Designing a minibinder against a Pseudomonas RelE/ParE family toxin

The target is a Pseudomonas toxin of the RelE/ParE family, part of a type II toxin-antitoxin system. Its site spans a strand, neighboring helices and a loop, mixing aromatic and charged side chains.

Target sequence: MQHFYSHQLQATALNSPPSGNDAAPQTHYLAVCRPLKKFAFVSAAAEREYKELPKDVQDDFGKDLRRIQYGQDPVRPFKSLTESVGAGAIELIINGSPAFRCVYVTKFADMVVVLHSFVKTTNRSDRHAMQVAQERMKELKHELRKMGYRV

Starting binder, 63 residues: MRIYFYGYFSDDESEKLIKKYKKVLKKNGKEDEYDDSLSKDEIIDDFFENYPKEFFEEVKEIE

Folding the sequences together gives this model.
């Protein structure tokens, strides 16, 4: 199904490693021809939450989610949620009044999956938000098992 | 659960990509290869598959 661009992964015989590669400037120019990971929202509810964020917030998170699809780090602050949500879960952070959060996971099926997006009010919403994300991690695993993934 | 191969694009971003694809097809004399029966996401996938360099140039401008 997926159209393969044979640049980085398939062209080792045709694409000579640069001699002295350690000195070569890092470039993502033409090497970023196909993302390393696909993207999904775990459910319609997760997608609705994201689309209800202010447009500038959606754009900022969306750019970082695309970066993560290409194997790059986000530019937003982020926090690992391994203990509260599960392995591979990460929270993107936009500070402010109000503040915003986008919880995603990258561990499964070569995908970046958004689990939960929300407005960060005071301290009380974090427990509920983590419970929502945790339940959606279970939902994601259930969906992936139906697709044949071992999760 | 809907899967996006090349990223999630807003409606505005998708329209920009489709406009660029039409221009690229016209420039290459292939306007008749534009299939208006495809969904926006399918057209965007087609753009990447046929003209990946031009696709990423437009994505860079969107970002």
């Amino acid at each position: 199904m997926q159209h393969f661009y044979s640049h980085q992964l398939q062209a080792t015989a045709l694409n000579s490693p640069p001699s002295g590669n350690d000195a070569a400037p890092q470039t993502h120019y033409l090497a970023v021809c196909r993302p390393l990971k696909k993207f999904a929202f775990v459910s319609a509810a997760a997608e609705r939450e994201y689309k209800e964020l202010p447009k500038d917030v959606q754009d900022d998170f969306g750019k970082d989610l695309r970066r993560i699809q290409y194997g790059q780090d986000p530019v937003r602050p982020f926090k690992s949620l391994t203990e509260s949500v599960g392995a591979g879960a990460i929270e993107l952070i936009i500070n402010g009044s109000p503040a915003f959060r986008c919880v995603y996971v990258t561990k499964f099926a070569d995908m970046v999956v958004v689990l939960h997006s929300f407005v960060k009010t005071t301290n009380r919403s974090d427990r509920h938000a983590m419970q929502v994300a945790q339940e959606r991690m279970k939902e994601l695993k259930h969906e992936l098992r139906k697709m044949g993934y071992r999760v | 659960m809907r899967i996006y191969f090349y990223g999630y694009f807003s409606d505005d971003e998708s329209e920009k990509l489709i406009k660029k694809y039409k221009k690229v097809l016209k420039k290459n004399g292939k306007e008749d290869e534009y299939d208006d029966s495809l969904s926006k996401d399918e057209i965007i996938d087609d753009f990447f598959e046929n003209y990946p360099k031009e696709f990423f140039e437009e994505v860079k401008e969107i970002e």

All structures and binding effects here are model predictions, and experiments might show otherwise. Each candidate makes substitutions in the incumbent, the best binder so far, and is compared with it.

The first candidate combines Tyr4→Phe, Phe48→Tyr and Glu58→Ile. The starting binder has no reliable pose, so its contacts are unknown. With these substitutions, engagement with the target will likely be about the same. The pose remains uncertain, and the starting design stays the incumbent.

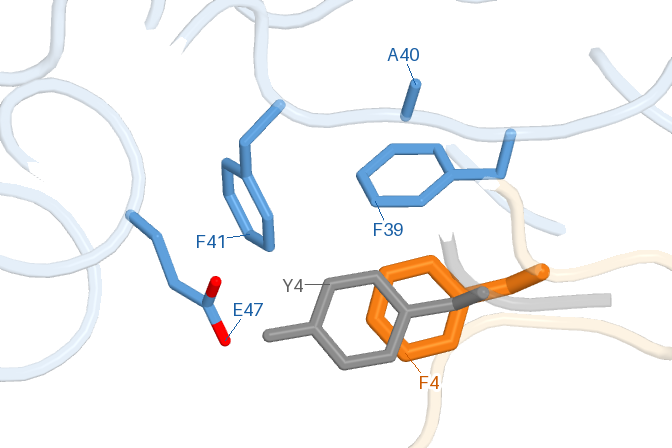
Tyr4→Phe near target Phe39, Ala40, Phe41 and Glu47, with the old side chain gray, the new one orange and target residues blue. Throughout, dashed lines are the polar contacts of just the one model drawn; only those that persist from model to model count as bonds in the text.

Phe5→Ala trims a loop residue, again without known contacts. The binder bearing it is predicted to stick far better and becomes the incumbent. A defined pose emerges, in which Ala5 only grazes target Arg34. Since alanine contributes so little itself, the phenyl ring may have kept the loop from settling against the target.

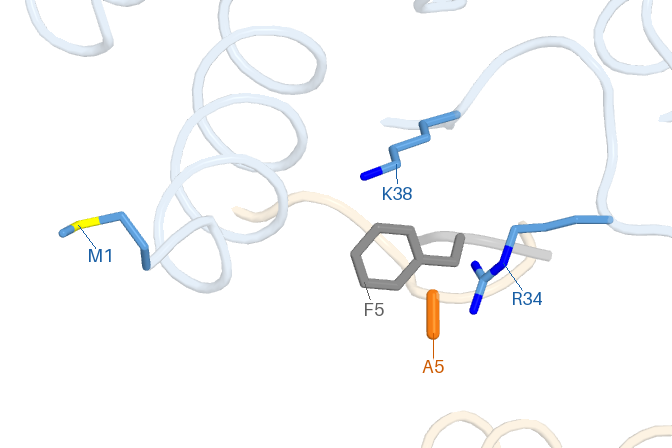
Phe5→Ala near target Met1, Arg34 and Lys38.

Next come Tyr6→Thr, Lys53→Glu and Phe56→Asp. Tyr6 packs against target Pro35 and hydrogen-bonds to Tyr70 and, through backbone, Gln69; Lys53 brushes target Ala31, and Phe56 brushes Val32 and Tyr70. Together they make the modelled binder stick much less tightly. Thr6 merely grazes target Gln69, Glu53 finds no steady partner, and Asp56 rests on Cys33. Losing the tyrosine's contacts is a plausible cause, though it is not isolated.

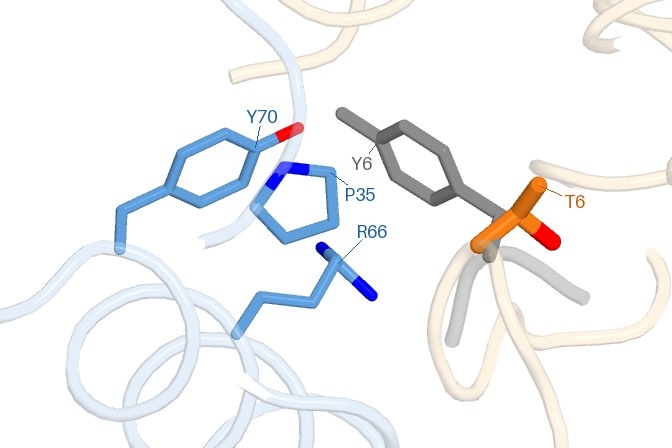
Tyr6→Thr near target Pro35, Arg66 and Tyr70.

Tyr4→Trp enlarges a loop residue that packs against target Phe39 and Phe41 and forms a backbone-to-backbone hydrogen bond with Phe39. Predicted affinity declines from the incumbent's. Trp4 keeps these contacts and adds target Ala40, but the pose shifts, and binder Tyr6 loses target Pro35 and Tyr70. The larger ring seems to fit at its neighbors' expense.

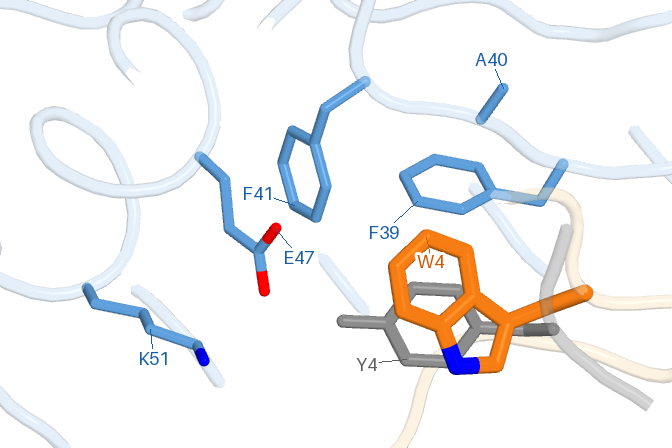
Tyr4→Trp near target Phe39, Ala40, Phe41, Glu47 and Lys51.

Tyr4→Ser removes the ring that lies against target Phe39 and Phe41. Under this substitution, computed affinity goes down sharply. The backbone bond survives, but the packing disappears, as do binder Tyr6's hydrogen bonds to target Gln69 and Tyr70. The ring probably helps position the whole loop.

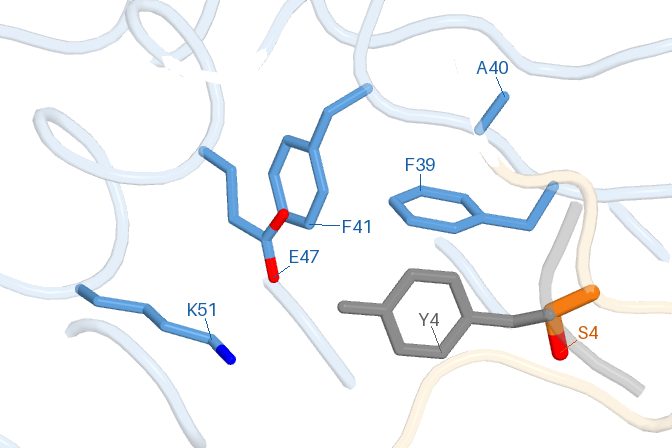
Tyr4→Ser near target Phe39, Ala40, Phe41, Glu47 and Lys51.

Phe48→Glu alters a residue of the binder's second helix that packs against target Arg34. If the binder takes it on, engagement will likely be severely impaired. No reliable pose remains. Although glutamate could pair with arginine, the ring's broad nonpolar surface appears to matter more.

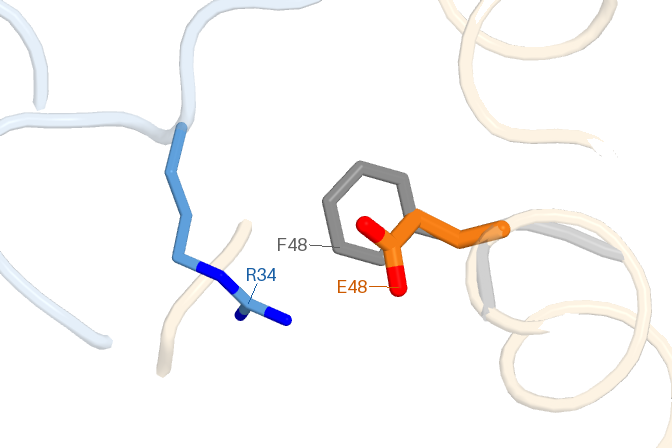
Phe48→Glu near target Arg34, with the variant laid onto the earlier design's pose.

Tyr4→Phe, now alone, removes just the hydroxyl from the ring against target Phe39 and Phe41. This binder is expected to stick worse than the incumbent. Phe4 keeps the same contacts, so they do not explain the decline. Elsewhere, binder Met1 leaves target Met147, and binder Arg2 pairs with target Glu47 while approaching the like charge of Lys51.

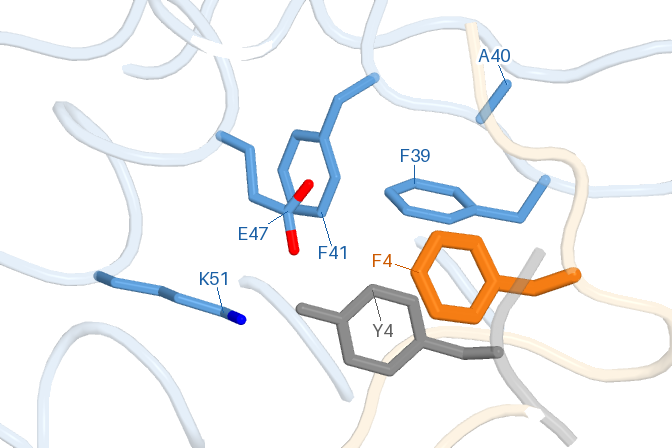
Tyr4→Phe near target Phe39, Ala40, Phe41, Glu47 and Lys51.

Asp11→Phe changes a first-helix residue in light contact with target Lys55. Put simply, it makes the binder stick far less tightly in the prediction. The pose becomes uncertain. So light a contact hardly explains this; perhaps the aspartate stabilizes the start of its helix.

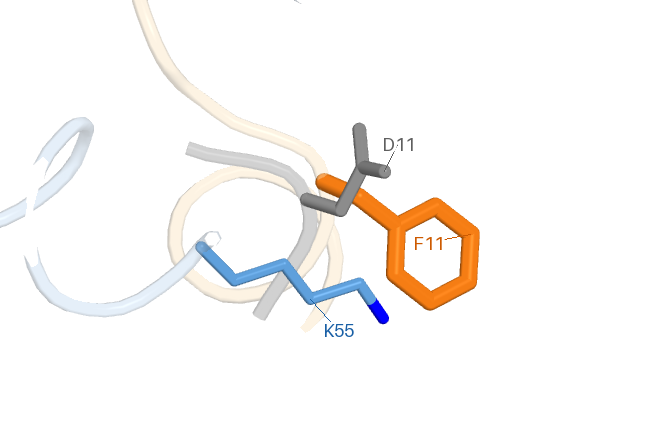
Asp11→Phe near target Lys55.

The next candidate carries Ala5→Glu, Glu13→Gln and Glu63→Ser. Ala5 grazes target Arg34, while both glutamates form salt bridges with target Arg66, Glu13 also lying near the like-charged Asp59. The affinity prediction is a decline from the incumbent. Glu5 packs against target Lys38, but both bridges vanish, the pose shifts, and binder Tyr6 loses its hydrogen bonds. Either the lost bridges or renewed bulk at position 5 could be responsible.

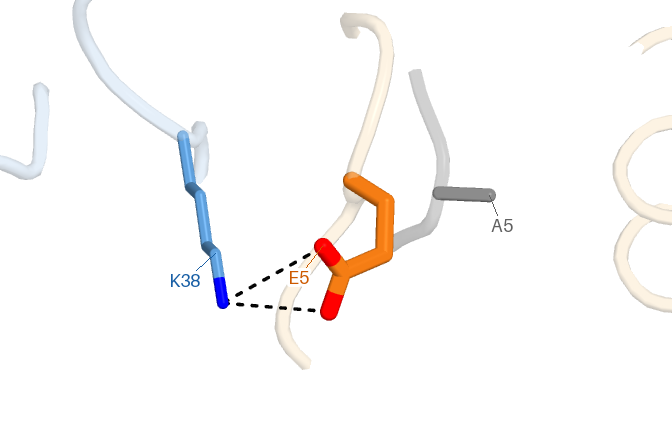
Ala5→Glu near target Lys38, with the old binder laid onto the new pose.

Tyr8→Glu replaces a loop residue that packs among target Phe39, Phe41, Tyr50 and Lys51 and hydrogen-bonds to Gln58 and, through backbone, Arg66. Predicted affinity goes down steeply. The binder no longer has a dependable pose, suggesting that Tyr8 is an anchor whose largely aromatic surroundings suit a carboxylate poorly.

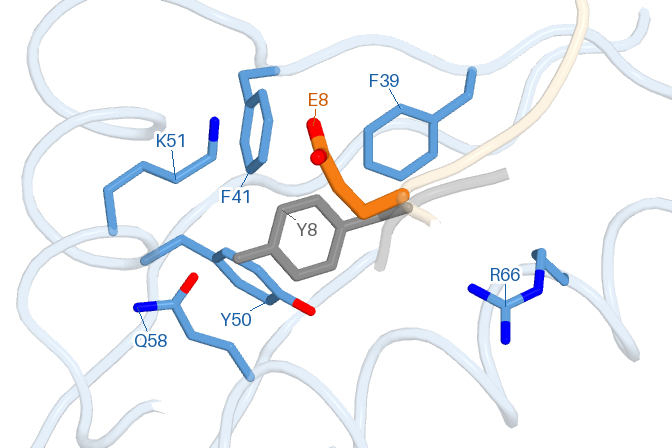
Tyr8→Glu near target Phe39, Phe41, Tyr50, Lys51, Gln58 and Arg66.

Phe56→Arg changes the third-helix residue that brushes target Val32 and Tyr70. With it, engagement will likely be preserved. Arg56 packs against target Cys33 and Tyr70, so this position apparently does not need a ring. The incumbent remains the binder with Phe5→Ala alone.

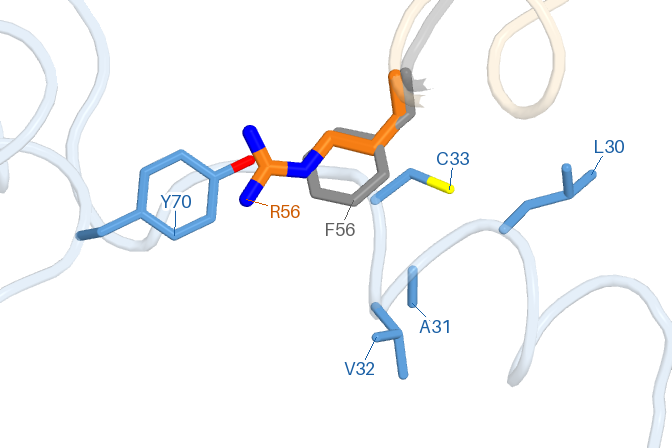
Phe56→Arg near target Leu30, Ala31, Val32, Cys33 and Tyr70.

Another candidate joins Glu13→Lys with Lys53→Glu and Phe56→Asp. Glu13 pairs with target Arg66 but lies near Asp59, and the other two touch the target only lightly. The binder bearing all three is predicted to stick far better and becomes the incumbent. Lys13 forms a salt bridge with target Asp59, Asp56 takes up the pairing with Arg66, and Glu53 packs against and hydrogen-bonds to Tyr29. Binder Tyr4 gives up its packing but keeps its backbone bond. Better charge matching is the likely reason, though no substitution earns sole credit: the same pair at 53 and 56 fared badly with Thr6 and Glu13.

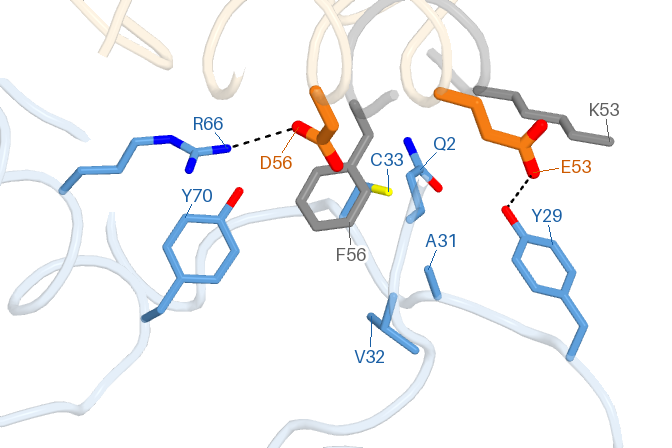
Phe56→Asp and Lys53→Glu near target Tyr29, Ala31, Val32, Cys33, Arg66 and Tyr70.

Arg2→Lys, Tyr4→Ser and Tyr6→Thr follow. Arg2 skims the target strand from Phe39 to Phe41, Tyr4 bonds to its backbone, and Tyr6 packs against target Pro35 and Arg66 and hydrogen-bonds to Tyr70. The set makes the modelled binder stick less tightly. Lys2 and Ser4 largely keep their predecessors' contacts, but Thr6 only grazes target Arg66, and binder Asp41 loses its bridge to target Lys51. Threonine again seems too short to replace Tyr6.

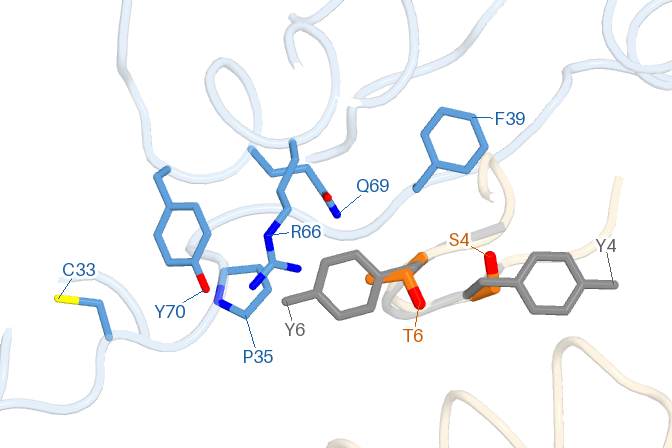
Tyr6→Thr and Tyr4→Ser near target Cys33, Pro35, Phe39, Arg66, Gln69 and Tyr70.

Tyr4→His, Asp12→Thr and Glu53→Tyr arrive together. Tyr4 bonds to the backbone of target Phe39, Asp12 sits near the like-charged target Asp59, and Glu53 engages target Tyr29. The forecast for affinity is a large decline. His4 adds packing on target Phe39 and Thr12 removes the repulsion, but Tyr53 only brushes target Val32, and binder Tyr8 loses target Gly62 and Leu65. These losses may outweigh the gains.

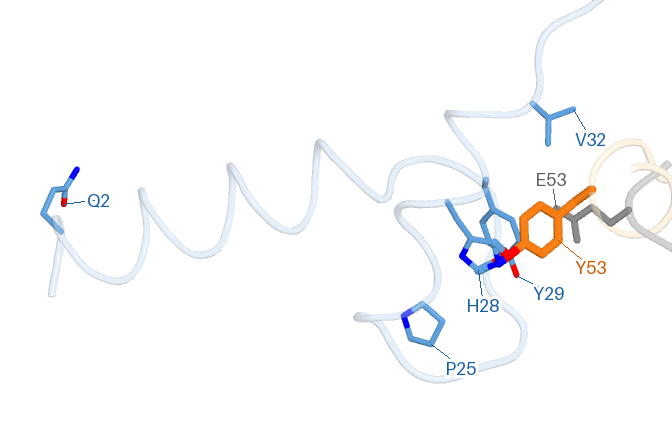
Glu53→Tyr near target Gln2, Pro25, His28, Tyr29 and Val32.

The next set is Ala5→Gln, Phe9→His and Glu57→Ser. Ala5 has a backbone hydrogen bond to target Gln69, Phe9 grazes target Lys51, and Glu57 has no steady partner. Computed affinity goes down markedly. Gln5 adds packing on target Lys38 and His9 bonds to Arg66, but the bonds from binder Tyr6 to target Tyr70 and binder Gly7 to target Lys51 disappear. The new contacts may pull the loop out of place.

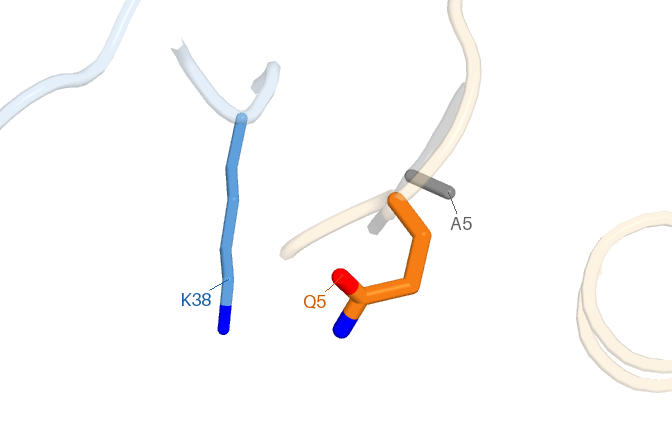
Ala5→Gln near target Lys38.

Tyr8→Lys comes with Phe9→Tyr and Val59→Asp. Tyr8 now nestles among target Phe39, Tyr50, Gly62, Leu65, Arg66 and Gln69; Phe9 grazes target Lys51, and Val59 packs against target Arg66. With these substitutions, engagement will likely be greatly impaired. The pose shifts, and Lys8 lies against target Phe41, near the like-charged Lys51. Tyr9 bonds to target Arg66, while binder Asp56 and Asp59 are both left without their positions' former Arg66 contacts. The result fits a need for a ring at position 8, without isolating it.

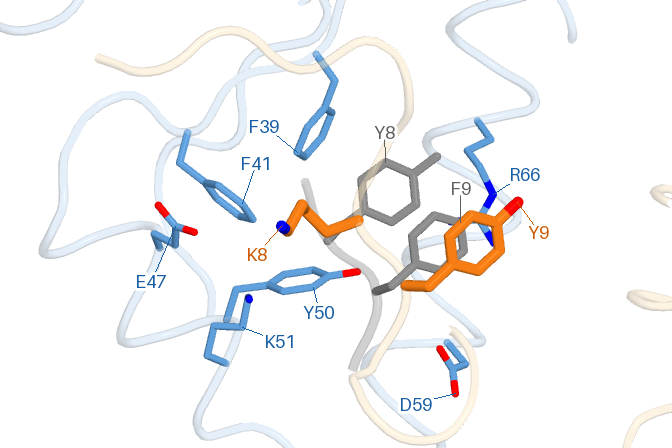
Tyr8→Lys and Phe9→Tyr near target Phe39, Phe41, Glu47, Tyr50, Lys51, Asp59 and Arg66.

Arg2→Lys, Asp56→Glu and Glu63→Asp each preserve charge. Arg2 skims the target strand, Asp56 pairs with target Arg66, and Glu63 packs against target Lys63. This binder is expected to stick far worse than the incumbent. Glu56 bonds to target Tyr70, which loses its bond to binder Tyr6, and Asp63 takes over the Arg66 bridge. Binder Met1 and Ile3 also leave target Met147. Side-chain length, and not only charge, appears to matter.

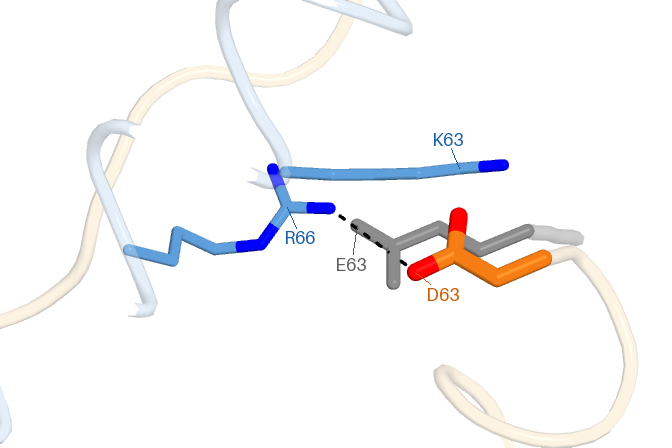
Glu63→Asp near target Lys63 and Arg66.

The best design overall therefore carries Phe5→Ala, Glu13→Lys, Lys53→Glu and Phe56→Asp. It has a confidently modelled interface and is predicted to bind far better than the start.

Final binder: MRIYAYGYFSDDKSEKLIKKYKKVLKKNGKEDEYDDSLSKDEIIDDFFENYPEEFDEEVKEIE

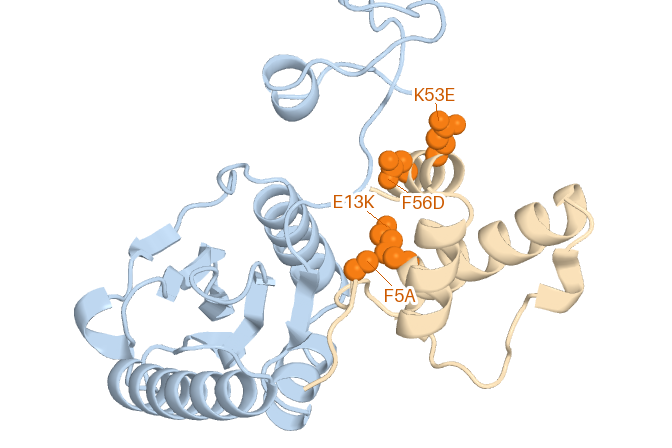
The final complex, with the target pale blue, the binder pale orange and side chains that differ from the start as orange spheres.

The predictions favor a binder whose N-terminal loop carries much of the interface. They favor Tyr8 beside target Phe39 and Tyr50, Tyr6 reaching target Pro35 and Tyr70, Tyr4 along the target strand, and a small residue at position 5. Binder Met1 and Ile3 supply nonpolar contact with target Met147, and Phe48 offers a ring to target Cys33, Arg34 and Pro35. Around this core, the favored combination sets Lys13 against target Asp59, Asp56 against target Arg66 and Glu53 against target Tyr29. The predictions argue against charge at binder positions 8 and 48, replacing the tyrosines at 4 and 6, bulk at 5, phenylalanine at 11, and assuming that residues of equal charge are interchangeable.